The target is a DUF3558 domain-containing protein from Corynebacterium.

Target sequence: MLVASASIILAACQTPPPQPGDGQDESAASTPTAQSTEQAVSEDQSSATANTDGSPIIFDPVEAGKNLPDPCLELSEETMNRIGFTGEFQRFTYGLDDELLGKGISCDLDLIEDTRLEVTTFGFYTDNVSKEFIKKQGFFIRDVPESKVPNAYFYTFSPRNQSRCFIGAHTPRGRLGLVASGPTTWTWEESCPLALKYFDKTYTATDGFTWLKSSPDKYERNNR

Starting minibinder sequence: GYEVVEVEKVDENIYSVILLDLNSKDPDYERYKVQVLMLVKDKDGKDKFIILFIFVIYRPKKQ

Predicted structure:
Amino acid sequence: MLVASASIILAACQTPPPQPGDGQDESAASTPTAQSTEQAVSEDQSSATANTDGSPIIFDPVEAGKNLPDPCLELSEETMNRIGFTGEFQRFTYGLDDELLGKGISCDLDLIEDTRLEVTTFGFYTDNVSKEFIKKQGFFIRDVPESKVPNAYFYTFSPRNQSRCFIGAHTPRGRLGLVASGPTTWTWEESCPLALKYFDKTYTATDGFTWLKSSPDKYERNNR
Amino acid sequence: GYEVVEVEKVDENIYSVILLDLNSKDPDYERYKVQVLMLVKDKDGKDKFIILFIFVIYRPKKQ
Repeated sequence: MLVASASIILAACQTPPPQPGDGQDESAASTPTAQSTEQAVSEDQSSATANTDGSPIIFDPVEAGKNLPDPCLELSEETMNRIGFTGEFQRFTYGLDDELLGKGISCDLDLIEDTRLEVTTFGFYTDNVSKEFIKKQGFFIRDVPESKVPNAYFYTFSPRNQSRCFIGAHTPRGRLGLVASGPTTWTWEESCPLALKYFDKTYTATDGFTWLKSSPDKYERNNR
Repeated sequence: GYEVVEVEKVDENIYSVILLDLNSKDPDYERYKVQVLMLVKDKDGKDKFIILFIFVIYRPKKQ
């Protein structure tokens, strides 16, 4: 009989709403361009999520999808422990090599302590889905200027189910993010601060997402 | 080992499919995989689903 009856398996050759061409329209009004661009010293140089003027990174979805970083395999157990996770994970990949939309890797994790007494779960992800696509679909919640991660934003796939919250930021290798999920009675007032907390811990534990700025060889040397 | 236990339309073009992990060995919780699907049109105008995200949740086992 039908194993995945609705053929939940992707056969999609769908791109995220195209990033504007090859990223030449960098004066995007949706960024805090005027303020960020005119600030003296923006984010530090080790940030993987901001240009030197503080503006958001723009990635090519096709190229990012071909070489997505894998947080399950690229972050050591020691690094996961510093963030607060056990280092054990469930890893999922989705999207076919010839698909341009919905390509990603997710890495579902448990906290070292108390992780399931409140039925809370976490997952890292990398994908080729842009902030612009998220806004176009009506999934955008807000920017998160209070995050340690420059240009972080909250979003959702389920506006009516606020028990989970996604936080993400663009890197040169695609979007990095984290989802926090809790009991079905939670609103974003519970789930989003939790997502923010562990996103910030990851930023600190990985020295500003340094492994996402460089080639894998450079990352391995810098993120030991 | 998965069994579909719920399919929900969560927004205009977004569906959530919840699958019970039949191989989970947790004594207190059932583990589920959640697939978030988006309904899109292919180049021929036909409906198809793409996966936007996959993640895990736990629910307490019923008594």

All structures and effects on binding described here are computed predictions, and none comes from a laboratory measurement.

What does Phe53Met do to the starting design, our first template? The binder's Phe53 lies in its fourth strand, against the target's Tyr125, Phe157, Phe166 and Val179.

Result: Predicted affinity rises sharply, and this mutant becomes the template. Met53 keeps the aromatic partners, while the binder's Phe55 takes over the contact with Val179. A slender, flexible methionine probably fits among the target's rings more easily than another rigid ring does.

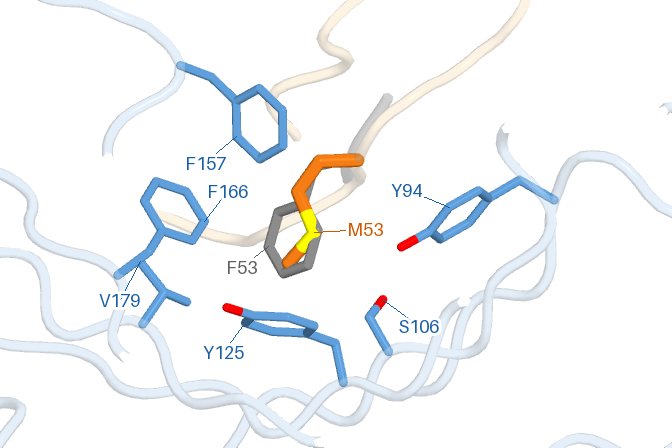
Phe53Met, with the old side chain in gray, the new one in orange, and target residues including Tyr125, Phe157, Phe166 and Val179 in blue. These views use one predicted model apiece and draw its polar contacts as dashes; the discussion ignores those that don't recur across predictions.

How does the template respond to Ser24Tyr? Ser24 sits in a binder loop and has no lasting contact with the target.

Result: Predicted affinity is essentially unchanged, so the template keeps serine. Tyr24 forms a hydrogen bond to the target's Arg116, and the binder's Arg31 settles against the target's Gln90. A hydrogen bond from a loop may gain little over the bonds to water that it displaces.

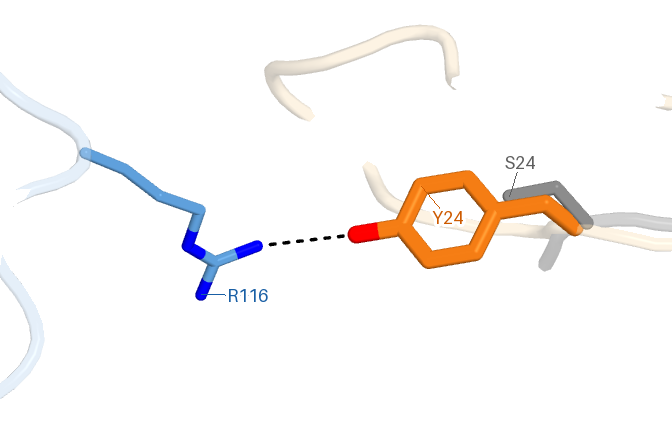
Ser24Tyr beside the target's Arg116.

What follows from Ile54Trp? In the binder's fourth strand, Ile54 rests on the target's Phe92 and Tyr94 and makes a backbone hydrogen bond to Ser106.

Result: Predicted binding is far weaker, and the replacement is dropped. The mutant cannot be placed reliably on the target. Tryptophan is probably too bulky for a spot where the strand must come close enough for its backbone to bond.

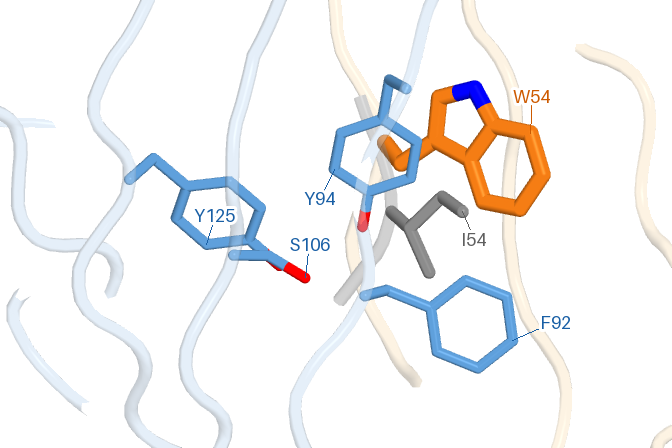
Ile54Trp with the target's Phe92, Tyr94, Ser106 and Tyr125.

What happens with Met53Pro? The template's Met53 nestles among the target's Tyr125, Phe157 and Phe166.

Result: Predicted affinity falls steeply, and methionine stays. No dependable model of the complex emerges. Proline has little reach and restricts the backbone, so it may both vacate the aromatic site and distort the strand.

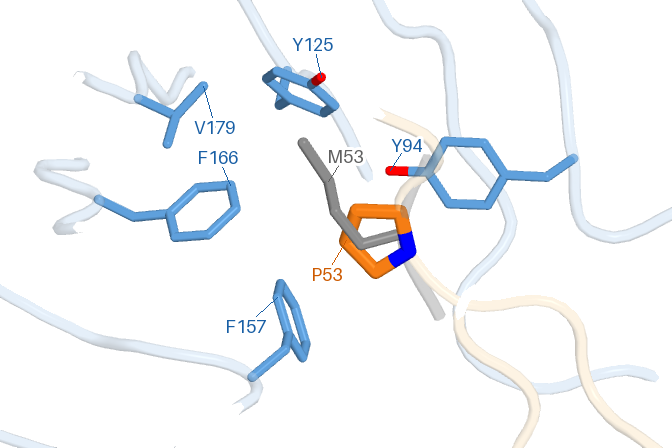
Met53Pro amid target residues including Tyr125, Phe157 and Phe166.

How does Leu52Val fare? The binder's Leu52, also in the fourth strand, leans on the target's Phe157.

Result: The predicted effect is negative, and leucine is retained. Val52 still touches Phe157, but the binder shifts. Despite some new contacts elsewhere, its Asp26 loses a salt bridge to the target's Arg116, and its Tyr29 also lets go of that arginine. The shorter side chain may reach Phe157 only by moving the whole binder.

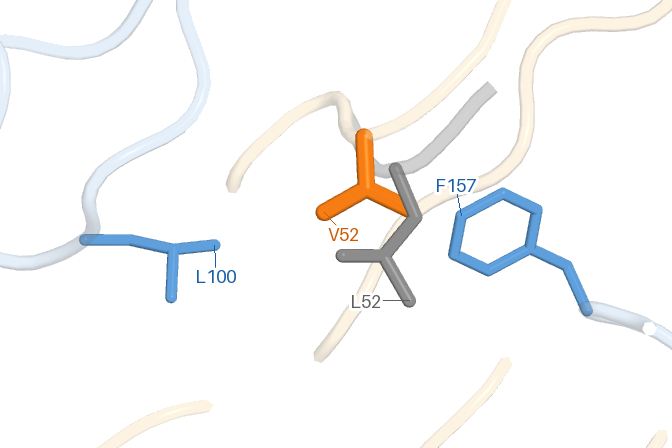
Leu52Val near the target's Leu100 and Phe157, with the old binder overlaid on the new pose.

What is the effect of Asp11Tyr? Asp11, in the binder's first strand, only grazes the target's Gln137 and Phe139.

Result: Predicted binding is about as strong as before, and the template stands. Tyr11 lies against Phe139, while the binder's Phe55 loses touch with the target's Val179. Any benefit of the new ring contact may be offset by the cost of accommodating a large side chain.

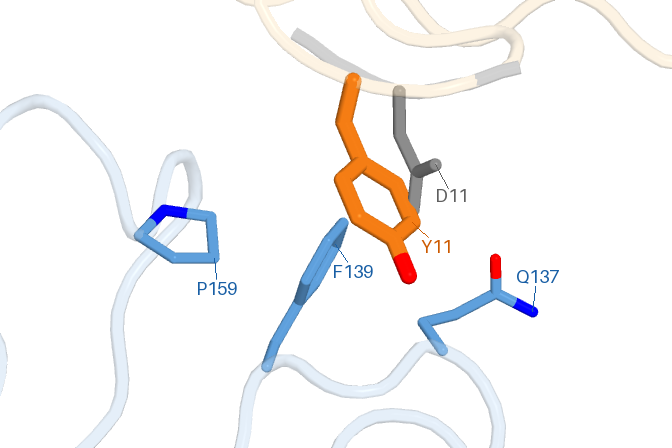
Asp11Tyr with the target's Gln137, Phe139 and Pro159.

Where does Met38Val lead? From the binder's third strand, Met38 reaches the target's Phe133, which lies in a helix.

Result: Predicted affinity decreases, so Met38 remains. Val38 finds no consistent partner, the binder moves, and its Pro60 parts from the target's Val119. Valine suits a strand well, but it appears too short to span the gap to this helix.

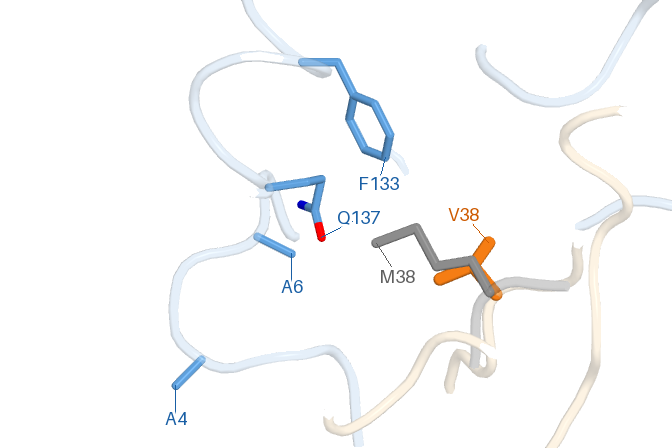
Met38Val with target residues including Phe133 and Gln137.

What should we expect of Leu52Glu? The binder's Leu52 makes a nonpolar contact with the ring of the target's Phe157.

Result: Predicted binding is weaker, and the mutant is set aside. Glu52 trades Phe157 for a hydrogen bond to the target's Tyr125 and a salt bridge to Arg164. The binder shifts, and its Tyr2 and Tyr29 lose hydrogen bonds to the target's Gln90 and the Arg116 backbone, respectively. Taken with the valine mutant, this suggests that both the length and the nonpolar character of leucine matter.

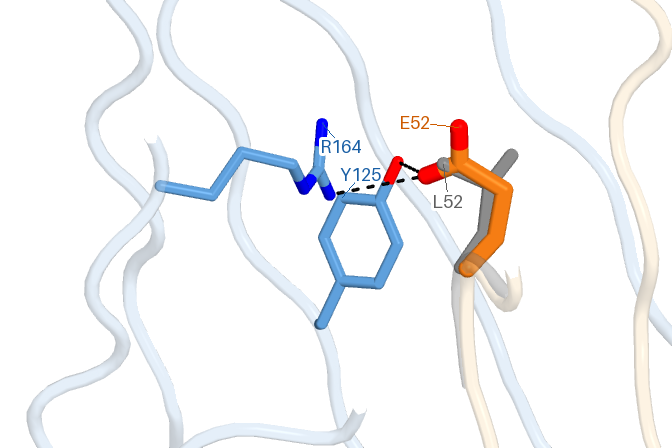
Leu52Glu with the target's Tyr125 and Arg164, the old binder superimposed on the new pose.

What comes of Ile18Thr? In the binder's second strand, Ile18 makes only glancing contact with the target's Arg164.

Result: The predicted effect is neutral, and isoleucine stays. Thr18 has no persistent target contact, and the binder's Pro60 leaves the target's Val119. Position 18 seems too peripheral for this change in size and polarity to count.

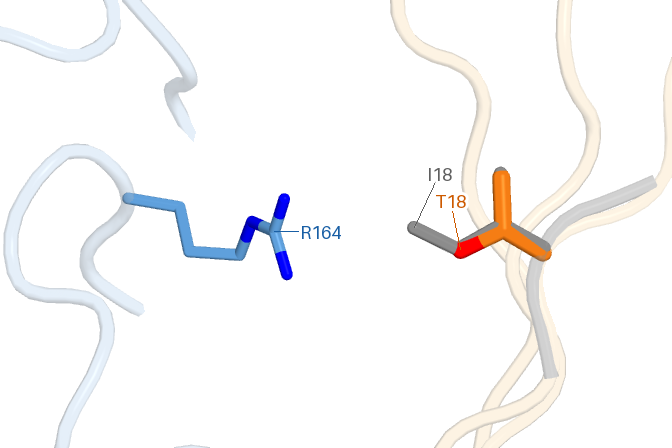
Ile18Thr near the target's Arg164.

How does Val36Leu compare with the template? Val36 projects from the binder's third strand onto the target's Phe157.

Result: There is a large decrease in predicted affinity, and valine is kept. Leu36 still meets Phe157, but the binder is displaced. Its Asp11 gains the target's Pro159, while its Phe55 loses Phe166 and Val179 and its Tyr2 loses Gln90. The extra carbon and different branching probably act as a wedge in a tight part of the interface.

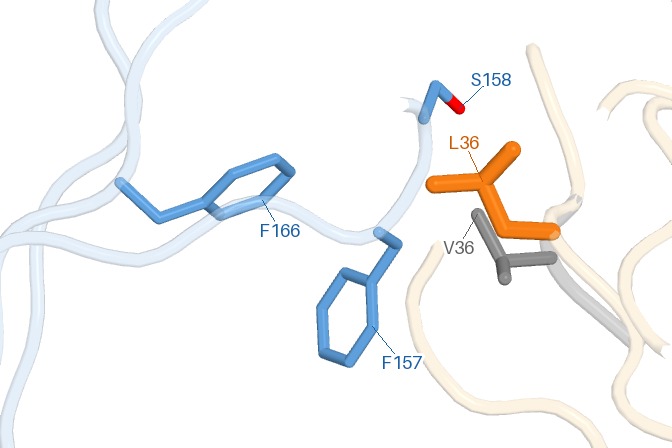
Val36Leu with the target's Phe157, Ser158 and Phe166.

What does Lys9Arg do? Lys9, in the binder's first strand, makes a backbone hydrogen bond to the target's Arg160.

Result: Predicted affinity holds about level, leaving the template as it is. Arg9 keeps the bond, which does not use its side chain. The binder's Glu8 gains a salt bridge to Arg160 and its Ile50 meets the target's Glu99, but its Asp26 and Tyr29 release the target's Arg116. These gains and losses may cancel.

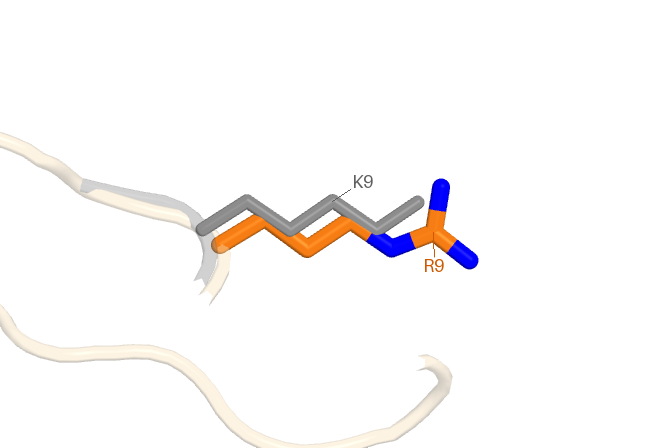
Lys9Arg, with no target residue near enough to be drawn.

How does Ile54Tyr turn out? The binder's Ile54 touches the target's Phe92 and Tyr94 with its side chain and bonds to Ser106 through its backbone.

Result: The predicted effect is strongly negative, and the replacement is rejected. Tyr54 keeps the same partners, yet the binder moves, making new contacts with the target's Gln137 and Phe139 and losing the bond from its Tyr2 to Gln90. The contacts alone do not explain so large a fall, though the ring may fit poorly, as suspected for tryptophan.

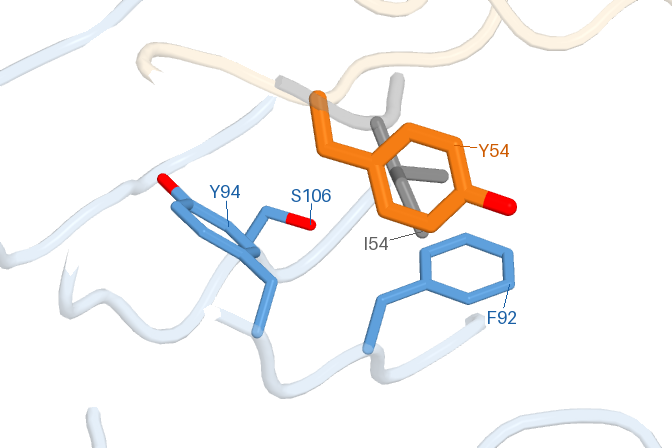
Ile54Tyr with the target's Phe92, Tyr94 and Ser106.

And what of Ile54Glu? It replaces the same binder isoleucine, which adjoins the target's Phe92, Tyr94 and Ser106.

Result: Predicted binding is much weaker, so Ile54 stays. No trustworthy bound arrangement is found. Burying a charge against aromatic rings is probably costly, and the replacements at this position together point to a need for a compact, nonpolar side chain.

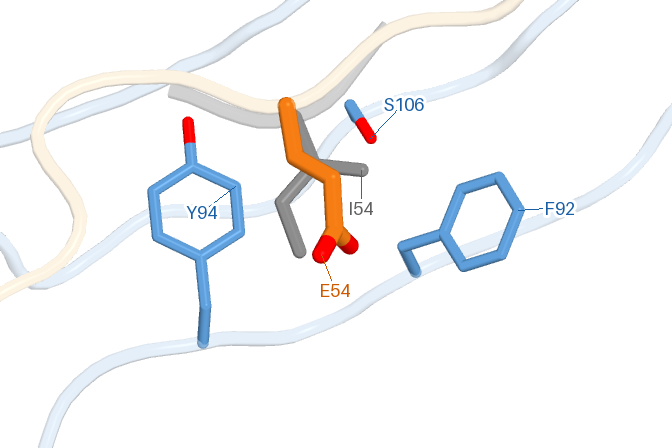
Ile54Glu beside the target's Phe92, Tyr94 and Ser106.

What is the outcome of Val56Tyr? Val56, in the binder's fourth strand, sits against the target's Phe92 and Asp108 and makes backbone hydrogen bonds to Asp108 and Thr121.

Result: Predicted affinity falls a long way, and the template keeps valine. The mutant's placement is too uncertain to assign contacts. A plausible reason is that tyrosine holds the strand too far from the target for those backbone bonds to form.

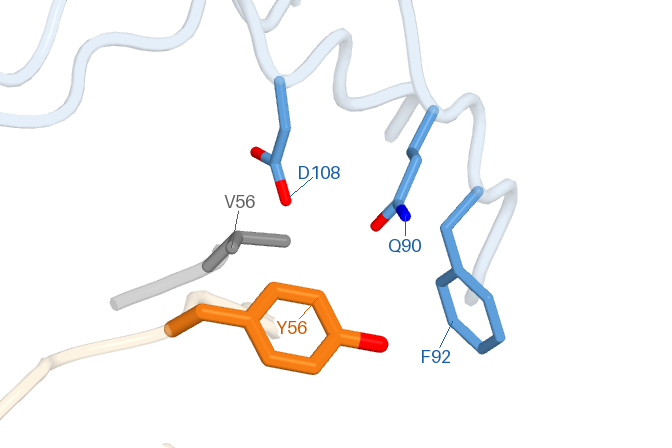
Val56Tyr with the target's Gln90, Phe92 and Asp108.

Where does Met53Leu rank? The binder's Met53 occupies the site lined by the target's Tyr125, Phe157 and Phe166.

Result: Predicted affinity decreases, and methionine is retained. Leu53 touches the same rings, but the binder shifts, separating its Tyr2 from the target's Gln90 and its Phe55 from Val179. Since phenylalanine, proline and leucine all trail methionine, the site seems to prefer a long, unbranched chain.

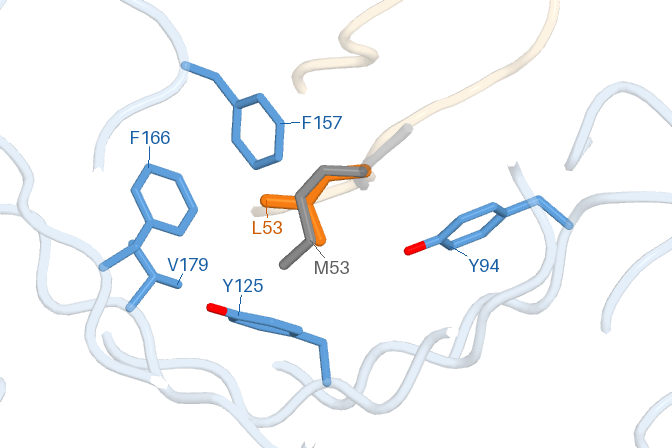
Met53Leu among target residues including Tyr125, Phe157, Phe166 and Val179.

What happens with Asp11Ala? The template's Asp11 brushes the target's Gln137 and Phe139 from the first strand.

Result: Predicted binding is stronger, and this mutant becomes the template. Ala11 rests on Phe139 and the binder repositions, bringing its Val10 onto the target's Phe139 and Phe157 and its Glu8 into a hydrogen bond with Ser158. Its Tyr2 and Phe55 give up Gln90 and Val179, respectively. Tyrosine also removes the charge but brings no gain, so alanine's small size probably helps the strand draw closer.

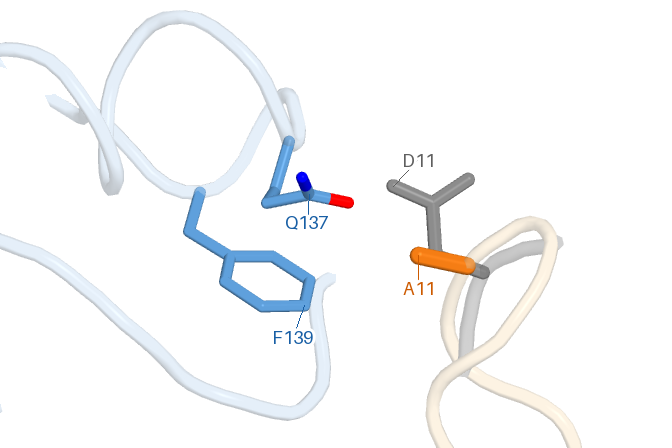
Asp11Ala with the target's Gln137 and Phe139, the old binder overlaid on the new pose.

How does this template respond to Arg59Leu? The binder's Arg59, in the fourth strand, lies near another positive charge, the target's Arg164.

Result: Predicted affinity hardly changes, and the replacement is not carried forward. Leu59 only skims the target's Val119 and Thr184, and the binder's Val56 loses its backbone bond to Thr121. Water may already screen the repulsion, or the lost bond may offset its removal.

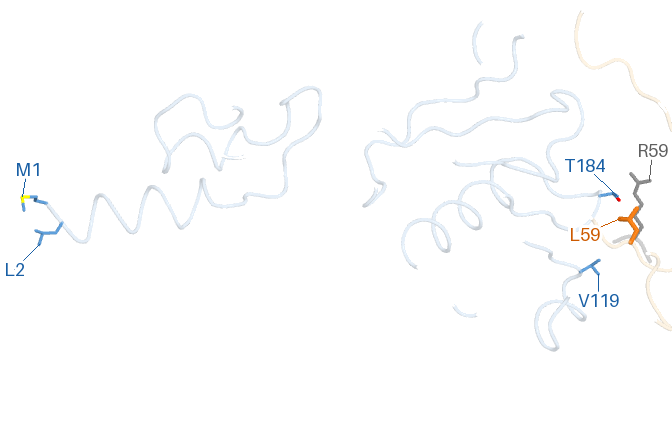
Arg59Leu with target residues including Val119 and Thr184.

The best design in the series is Asp11Ala/Phe53Met, with a confidently modelled interface and predicted binding far stronger than that of the start.

Final sequence: GYEVVEVEKVAENIYSVILLDLNSKDPDYERYKVQVLMLVKDKDGKDKFIILMIFVIYRPKKQ

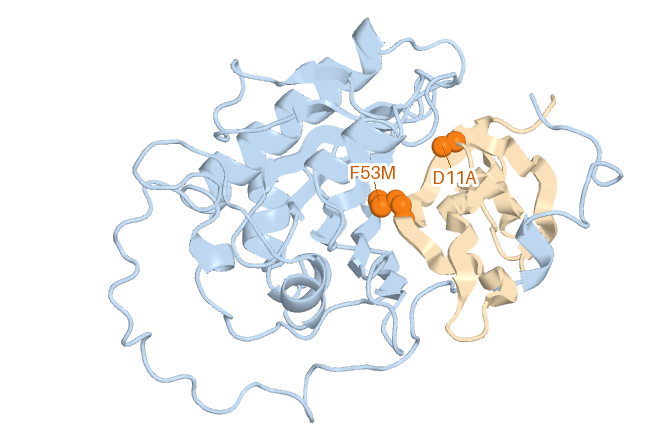
The whole final complex, with the target in pale blue, the binder in pale orange, and the Asp11Ala/Phe53Met side chains as orange spheres.

Against this target, the predictions favor a binder whose fourth strand lies close enough to make backbone hydrogen bonds to the target's Ser106, Asp108 and Thr121, with nonpolar side chains sized to the nearby aromatic rings. Leucine is preferred at binder position 52, against the target's Phe157, and flexible methionine at 53, among Tyr125, Phe157 and Phe166. Compact isoleucine at 54 and valine at 56 suit the surface around the target's Phe92. On the other binder strands, the favored choices are a small valine at 36, a methionine at 38 long enough to reach the target's Phe133, and a small, uncharged alanine at 11 beside its Phe139.

The predictions argue against aromatic rings at binder positions 53, 54 and 56, proline at 53, glutamate at 52 or 54, and shortening 52 or 38 to valine. Even a conservative change to leucine is costly at 36 or 53, whereas the replacements tried at 9, 18, 24 and 59 make little difference. Predicted affinity appears to depend more on a close nonpolar fit at the center of the interface than on added hydrogen bonds or salt bridges.